Substitutions in a minibinder against an IS30 family transposase

The surface covered by the binder was a largely hydrophobic patch of strands and loops, bordered by helices bearing aromatic and polar side chains. It belonged to an IS30 family transposase from an unclassified Spiroplasma, and the sequence used may represent a single domain. All structures and binding outcomes described here were predicted by computation rather than measured.

Target sequence: MKKIYWEKAKINLINKKKLGAELINCKSIHERNLIIPNIKNIQEFGHLEGDTIVGKDHKSSIITLADIWSKTTIPLKTKNHKAESITQSIIKFISKLIPGTIKTITFDRGKEFSKWKLIEKNCNVKIYFADAGKPCQRGLNENNNGILRRYLPKSTDLSSYKQKDLNSIAFQINSTPRKSLSYKRPIDLIQLF

Starting binder of 63 residues: MFFFDALSEENQKEYDSLIKEYEDIVKNKGSKEELKKIRKKLRKFRKKVGKEIGPENAWFMFP

Predicted complex (target, then binder):
């Protein structure tokens, strides 16, 4: 066993000890990377990073999903910022897709994702969690949230947006050429299905 | 949800039936040919409803 592998296994053990009771048996982004090496380069849709943006009142939120390969941004309406509502919105979204379309989702260690086991059970997807305090592990989410904030400023009441409004915003964003995609659009990468 | 809520009730039922057919094929470890057939049905469905619901709703129907 390589020295580097031993150090990574030790880091994973430490992270488990720091987890709250709600996330005690969760899988880390390091486990994802061991199982799916080079996840950014496999050119396969369905490996998402998940986050939320919260509204002015800190009670409304929008779920922000982003595909690691295509950079596709998928904003989902949810009733509120509670874990049950966020989990139900994600399950409902995935349940209307062709089976196997979504394969993994990687979240931060927010309490709003504490019901992740229900997502795995109901949707046959694998859920992973980034390390606490390491925003560099979630650079895709940070960039996508920034783009979404142009359309959904922090001063805005997010509860007033309907999913139809978010679909229109997402279409504009995903129709924009991206330097990281050699100026292809995210929609170009996924349209062939 | 997403594109689904933009569909008419009749088209929602048809879509749900197609997804159930896909799920059954996967559950029963069906052949690649069976998967090709159901994917072709889904592409035909997308063409039928895509103009009706518009690109902002249809762009993510089958990633």
């Amino acid at each position: 066993m390589k020295k580097i592998y031993w150090e990574k296994a030790k880091i994973n053990l430490i992270n488990k000890k720091k987890l709250g009771a709600e996330l005690i048996n969760c899988k880390s982004i390091h486990e994802r990377n061991l199982i799916i090496p080079n996840i950014k380069n496999i050119q396969e849709f369905g490996h998402l990073e998940g986050d939320t943006i919260v509204g002015k009142d800190h009670k409304s939120s929008i779920i922000t999903l982003a595909d690691i390969w295509s950079k596709t941004t998928i904003p989902l309406k949810t009733k509120n910022h509670k874990a049950e509502s966020i989990t139900q919105s994600i399950i409902k979204f995935i349940s209307k897709l062709i089976p196997g379309t979504i394969k993994t989702i990687t979240f931060d260690r927010g309490k709003e994702f504490s019901k992740w086991k229900l997502i795995e059970k109901n949707c046959n997807v694998k859920i992973y969690f980034a390390d606490a305090g390491k925003p560099c592990q979630r650079g895709l989410n940070e960039n996508n949230n920034g783009i979404l904030r142009r359309y959904l400023p922090k001063s805005t009441d997010l509860s007033s947006y309907k999913q139809k409004d978010l679909n229109s915003i997402a279409f504009q964003i995903n129709s924009t050429p991206r330097k990281s995609l050699s100026y292809k659009r995210p929609i170009d990468l996924i349209q062939l299905f | 949800m997403f594109f689904f809520d933009a569909l008419s009730e009749e088209n929602q039922k048809e879509y749900d039936s197609l997804i159930k057919e896909y799920e059954d094929i996967v559950k029963n470890k069906g052949s690649k040919e069976e998967l090709k057939k159901i994917r072709k049905k889904l592409r035909k469905f997308r063409k039928k409803v895509g103009k009706e619901i518009g690109p902002e709703n249809a762009w993510f129907m089958f990633p």

The first trial, Phe2Pro + Trp59Lys, replaced two binder aromatics. Phe2 had touched target Ile74, Gln163 and Asn167, while Trp59, in the third helix, lay against target Thr72, Phe171, Asn174, Ile187 and Ile190. In this variant, predicted binding was far weaker than at the start, and no reliable pose emerged. A charged lysine probably suited the tryptophan's mostly nonpolar site poorly, although its effect was not isolated.

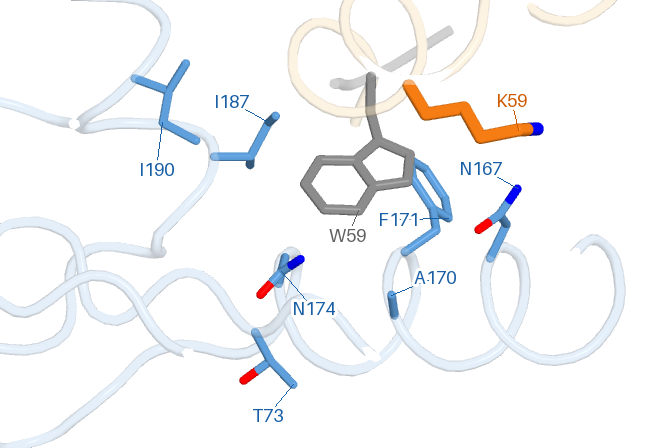
Trp59Lys near target Phe171, Ile187 and Ile190, with the old side chain gray, the new one orange and target residues blue. Dashes in these pictures mark polar contacts in a single prediction; the text counts only contacts that most of the models share.

Phe62Leu + Pro63Phe altered the binder's C-terminal loop, where Phe62 had grazed target Ile98, Ile190 and Phe193, and Pro63 had met target Phe45 and Thr101. With these substitutions, binding was expected to weaken. Leu62 remained peripheral, and Phe63 additionally reached target Leu97. Binder Phe2, however, lost target Ile74 and its backbone hydrogen bond to Asn167, which may have outweighed that gain.

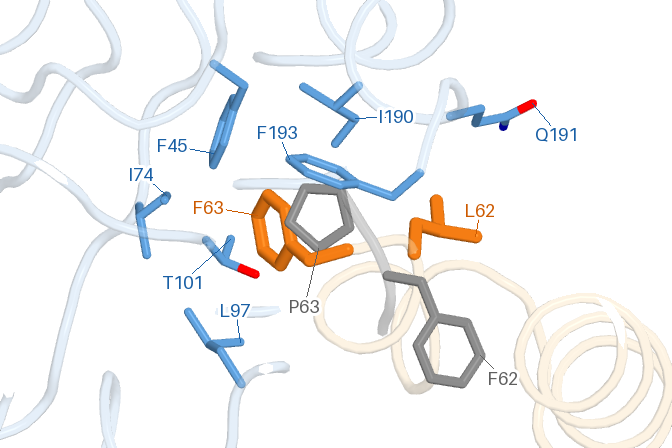
Phe62Leu + Pro63Phe beside target Phe45, Leu97, Thr101 and Phe193.

Glu56Tyr + Phe60Ile changed the third helix, where Glu56 had rested on target Phe171, and Phe60 on target Phe45, Ile74, Phe93 and Leu97. The variant was predicted to lose much of its affinity. It could not be placed with confidence, possibly because the smaller, branched isoleucine could not fill the ring's space.

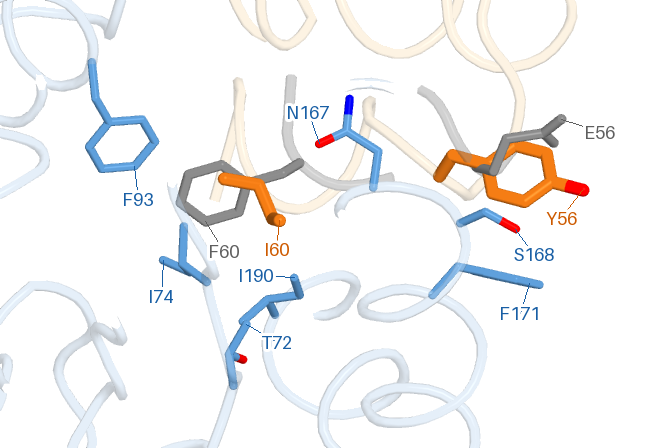
Glu56Tyr + Phe60Ile with target Ile74, Phe93 and Phe171.

Pro55Ile + Phe62Leu replaced a third-helix proline lying against target Phe171, along with the loosely engaged Phe62. Modelled binding was far weaker than in the starting design. No dependable pose remained to explain this, although proline often helps to start a helix and may have done so here.

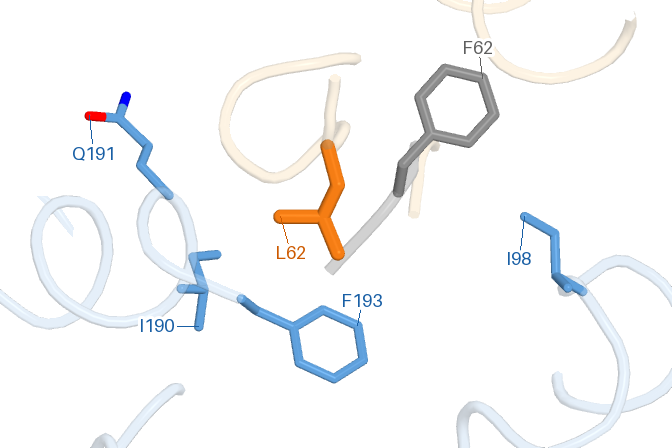
Phe62Leu near target Ile98, Ile190 and Phe193.

Phe2Pro + Phe62Leu changed both terminal loops, removing one ring from target Ile74, Gln163 and Asn167 and another from the interface edge. When the pair was applied, predicted binding strengthened, making this the best design so far. Pro2 met target Leu76, Phe93 and Gln163 and kept the backbone hydrogen bond to Asn167. Leu62 settled among target Phe45, Ile74, Phe93, Leu97 and Thr101. Each substitution had fared poorly with other partners, so burial of the leucine may have depended on both ends rearranging together.

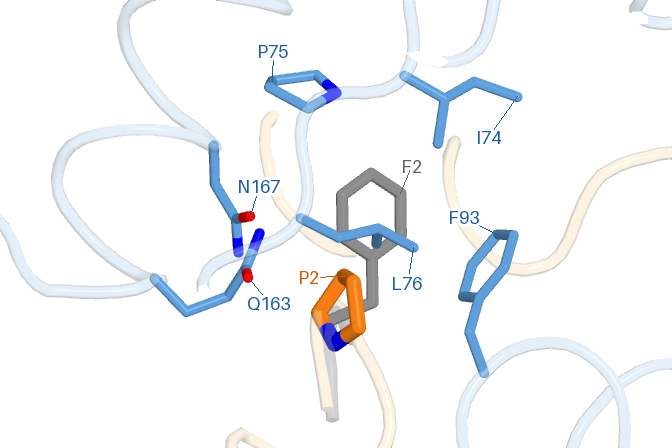
Phe2Pro among target Leu76, Phe93, Gln163 and Asn167.

On this background came Leu42Ile + Pro63Leu. Leu42, in the second helix, had touched target Ile98, and Pro63 now lay against target Phe45, Ile190 and Phe193. The variant was predicted to lose affinity. Ile42 kept its contact, and Leu63 gained a backbone hydrogen bond to target Thr101, while binder Leu62 exchanged target Phe45 and Ile74 for Ile190 and Gln191. These mixed changes did not clearly explain the loss.

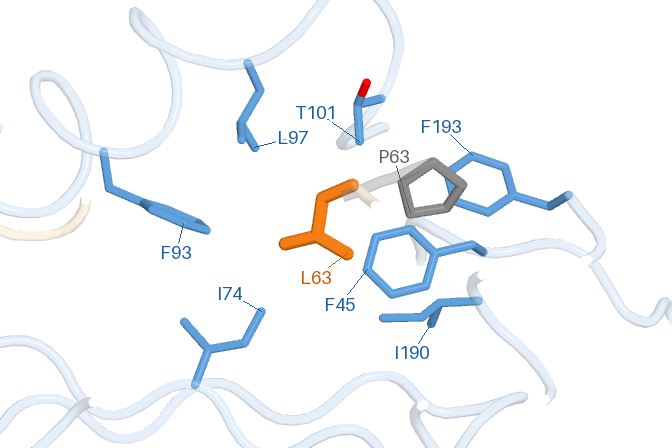
Pro63Leu with target Phe45, Leu97, Thr101 and Ile190.

Phe3Tyr + Tyr22His altered a loop residue resting on target Lys96 and a first-helix residue covering target Ile98 and Pro99. In this variant, computed binding was weaker than in the best design so far. Tyr3 added a hydrogen bond to the backbone of target Lys96, but His22 no longer reached Pro99. The smaller, more polar ring may have covered that nonpolar target loop less well.

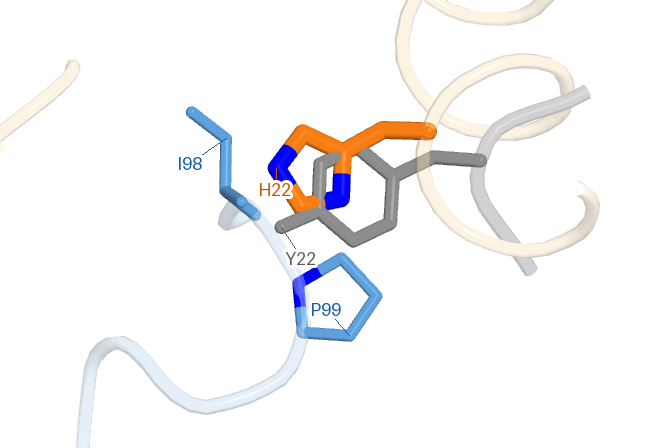
Tyr22His beside target Ile98 and Pro99.

Tyr22Lys + Glu56Leu replaced the same tyrosine and the glutamate against target Phe171. With both applied, binding was expected to weaken sharply, and the binder found no reliable placement. Loss of aromatic cover over target Ile98 and Pro99 would fit both substitutions at binder position 22, although Glu56Leu could also have contributed.

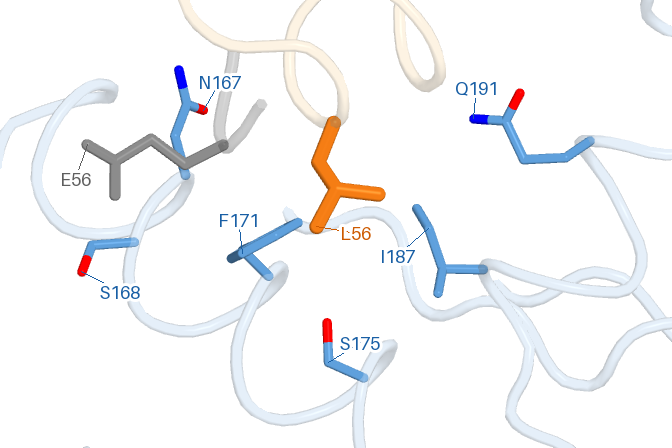
Glu56Leu, laid onto the earlier design's pose, near target Ser168 and Phe171.

Met1Asp + Phe60Leu changed the binder's first residue, which had touched target Lys92, Phe93 and Lys96, and the ring then contacting target Ile74 and Asn167. The variant suffered a large loss of predicted affinity. Of those target contacts, Asp1 retained only Lys96 and Leu60 only Asn167, suggesting that the loss came from giving up hydrophobic packing.

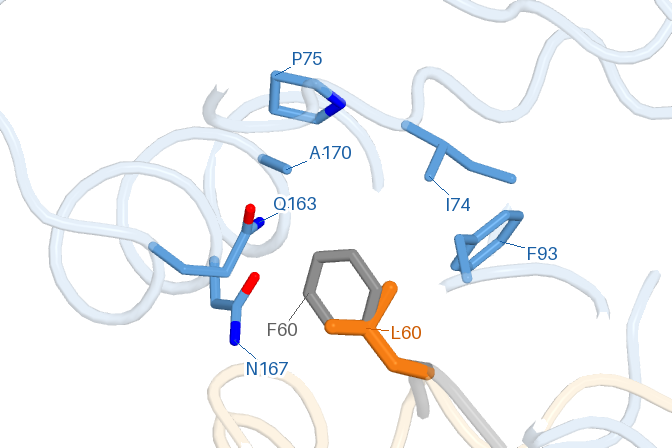
Phe60Leu near target Ile74, Phe93 and Asn167.

Ala6Leu + Pro63Leu enlarged a loop alanine with no stable target contact and again replaced the proline against target Phe45, Ile190 and Phe193. In this variant, modelled binding was stronger, and both substitutions were carried forward. Leu6 brushed target Lys164 and Asn167. Leu63 lay against target Phe45 and Leu97, and its backbone formed hydrogen bonds with Ile98 and Thr101. Replacing proline frees a backbone amide, which may have helped, but the earlier loss alongside Leu42Ile suggested that the accompanying substitution mattered.

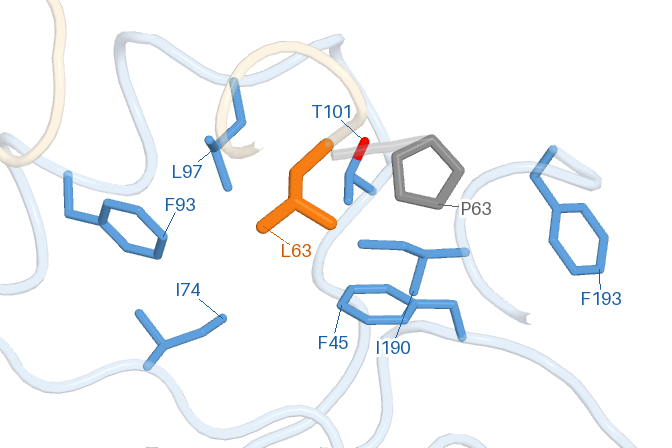
Pro63Leu beside target Phe45, Leu97 and Thr101.

Trp59Lys + Phe60Trp changed neighbouring helix residues, the first against target Thr72, Phe171, Ile187 and Ile190, the second against target Phe93 and Asn167. When they were introduced, predicted binding weakened greatly. The binder shifted, leaving Lys59 with only glancing contacts and bringing Trp60 onto target Thr72 and Ile190. That site appeared to favor a large ring over a charge.

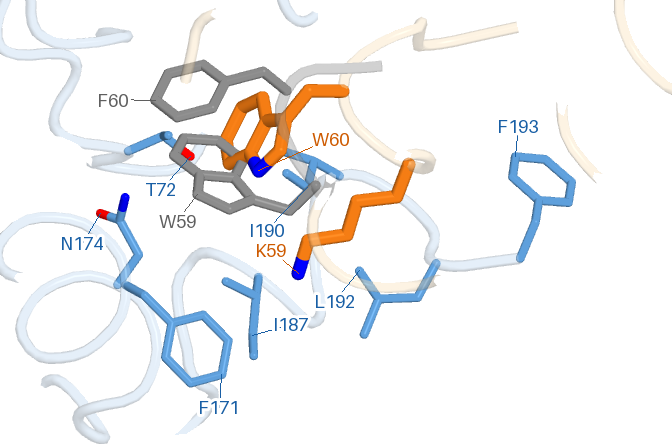
Trp59Lys + Phe60Trp with target Thr72, Phe171, Ile187 and Ile190.

Pro2Asn + Pro55Leu removed the prolines contacting target Leu76, Phe93 and Gln163, and target Phe171, respectively. The variant was predicted to lose a great deal of affinity. Leu55 kept its contact, but Asn2 only skimmed target Lys92 and Lys96, and binder Asn57 lost its hydrogen bond to target Asn167. A more flexible, polar residue may have let the N-terminal loop slip.

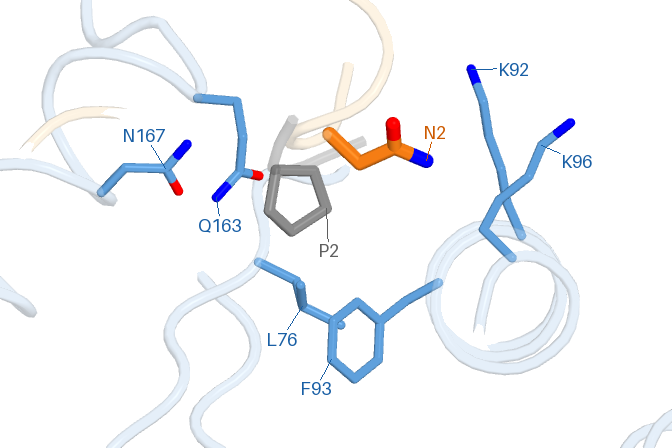
Pro2Asn near target Leu76, Lys92, Phe93 and Lys96.

Pro2Lys + Leu63Glu placed charges at both ends of the binder, where Pro2 had met target Leu76 and Phe93, and Leu63 target Phe45 and Leu97. Computed binding was far weaker than in the best design so far, with no trustworthy pose. Burying charge at either hydrophobic site would plausibly have been costly.

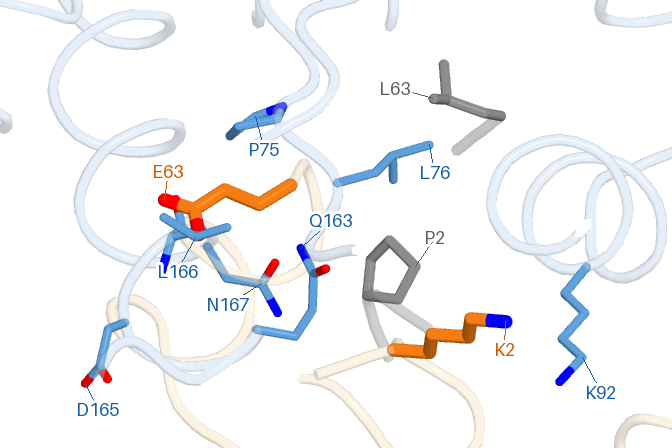
Pro2Lys + Leu63Glu, laid onto the earlier design's pose, with target Leu76, Gln163 and Asn167.

Phe3Trp + Phe4Ile exchanged two loop rings that had both leaned on target Lys96. With these substitutions, binding was expected to weaken markedly. Trp3 made only light contact with target Lys96 and Asn167, and Ile4 had no lasting contact. Isoleucine perhaps lacked the reach and flat face to lie along the lysine's hydrocarbon chain.

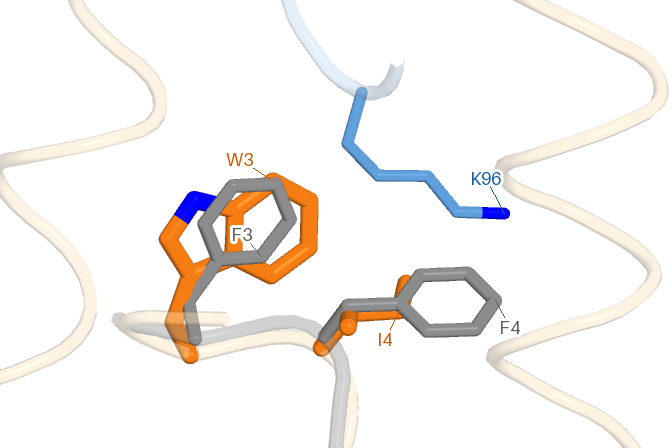
Phe3Trp + Phe4Ile beside target Lys96.

Pro2His + Tyr15Val replaced the proline against target Leu76, Phe93 and Gln163 and a first-helix tyrosine hydrogen-bonded to the backbone of target Lys96. The variant lost much of its predicted affinity. His2 bonded to the backbone of target Ser89 and Phe93 but left Leu76, while Val15 scarcely reached target Lys96. The new bonds apparently did not make up for the lost proline packing and tyrosine hydroxyl.

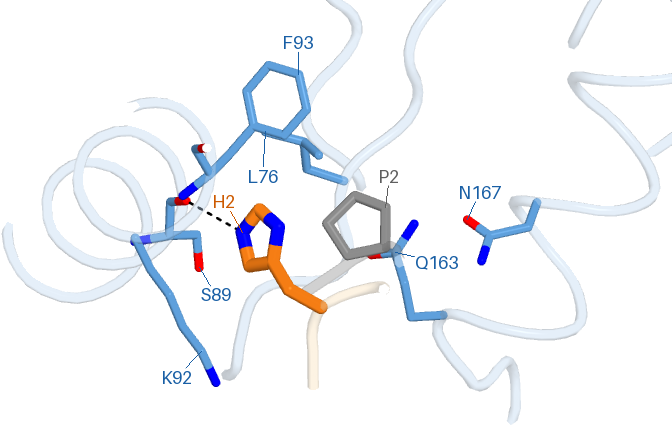
Pro2His with target Leu76, Ser89, Lys92 and Phe93.

Phe3Trp + Arg43Ile enlarged a ring on target Lys96 and replaced a second-helix arginine that had no persistent target contact. In this variant, predicted binding was stronger, and it became the best design so far. Trp3 lay against target Lys96, while Ile43 stayed off the interface. Binder Met1 gained contact with target Lys92, and binder Asp5 formed a salt bridge to it. Tryptophan may have fitted better with Phe4 retained, but an indirect effect of Ile43 could not be excluded.

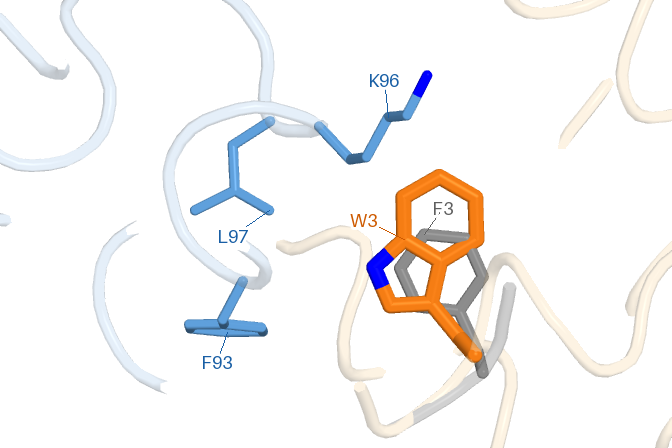
Phe3Trp near target Phe93, Lys96 and Leu97.

Pro2Tyr + Trp59Lys replaced the proline on target Leu76, Phe93 and Gln163 and the tryptophan on target Thr72, Ala170, Phe171, Asn174 and Ile190. When the pair was applied, modelled binding weakened severely. The binder moved, Tyr2 turned toward target Lys92 and Lys96, and Lys59 touched only target Ile187. Every variant carrying Lys59 had fared much worse, consistent with a need for hydrophobic bulk there.

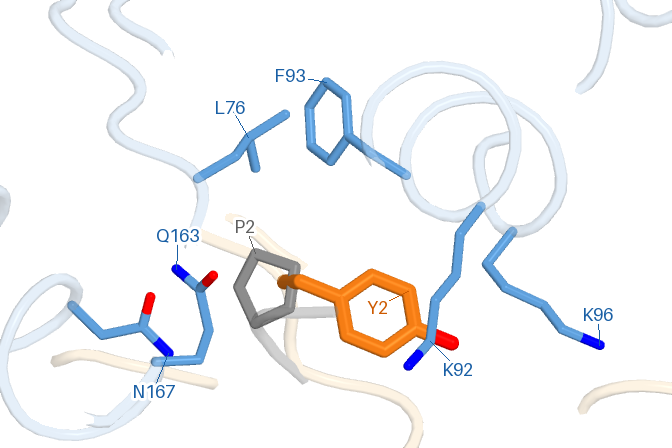
Pro2Tyr among target Lys92, Phe93, Lys96 and Gln163.

Arg39Met + Phe60Trp altered a second-helix residue that had grazed target Ile98 and the ring against target Ile74, Pro75, Phe93 and Asn167. The variant was predicted to lose affinity by a wide margin. Met39 engaged target Ile98 more fully, but Trp60 lost target Pro75, and binder Met1 and Asp5 lost their hold on target Lys92. The larger ring may have crowded the binder's N-terminal loop.

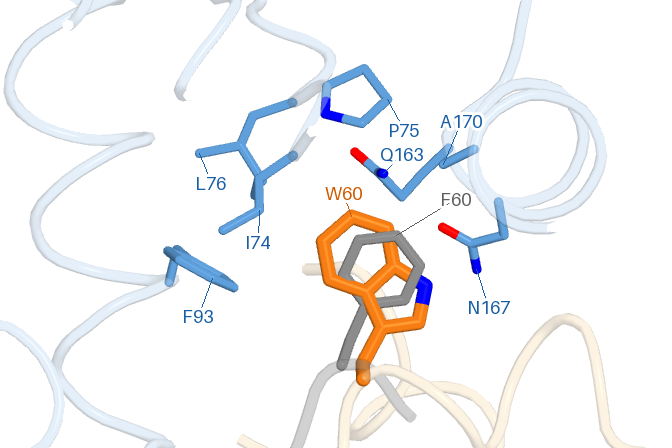
Phe60Trp with target Ile74, Pro75, Phe93 and Asn167.

The best design overall carried Phe2Pro + Phe3Trp + Ala6Leu + Arg43Ile + Phe62Leu + Pro63Leu and was predicted to bind far better than the starting design, with a confidently modelled interface.

Final sequence: MPWFDLLSEENQKEYDSLIKEYEDIVKNKGSKEELKKIRKKLIKFRKKVGKEIGPENAWFMLL

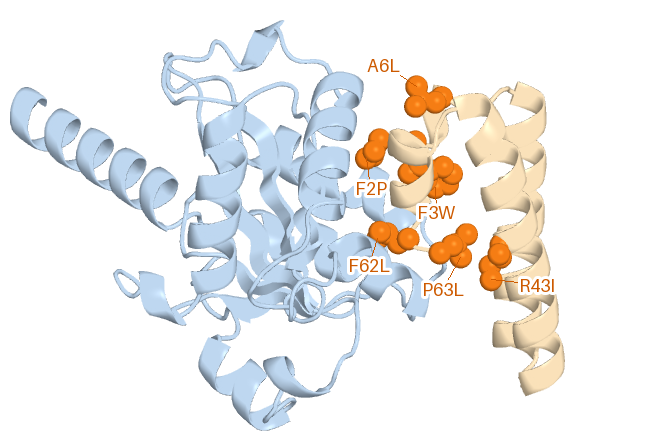
The final complex, with the target pale blue, the binder pale orange and side chains that differ from the start as orange spheres.

Because substitutions always came in pairs, preferences at single positions remained inferences. The predictions favored a binder that covered the hydrophobic patch with its third helix and both terminal loops. This meant tryptophan at position 59 against target Phe171 and Ile190, phenylalanine at 60 against target Ile74 and Phe93, compact proline at 2 beside target Leu76, and leucines at 62 and 63 around target Phe45, Leu97 and Ile98.

At the rim, they favored surrounding target Lys96 with binder Met1, aromatic rings at 3 and 4, a hydrogen bond from Tyr15 and a salt bridge from Asp16. Binder Tyr22 covered target Ile98 and Pro99, while binder Asp5 and Asn57 supplied polar partners for target Lys92 and Asn167. The predictions disfavored variants that put charge at binder positions 1, 2, 22, 59 or 63, made residue 60 either smaller or larger, or replaced Phe4, Tyr15, Tyr22, Pro55 or Glu56.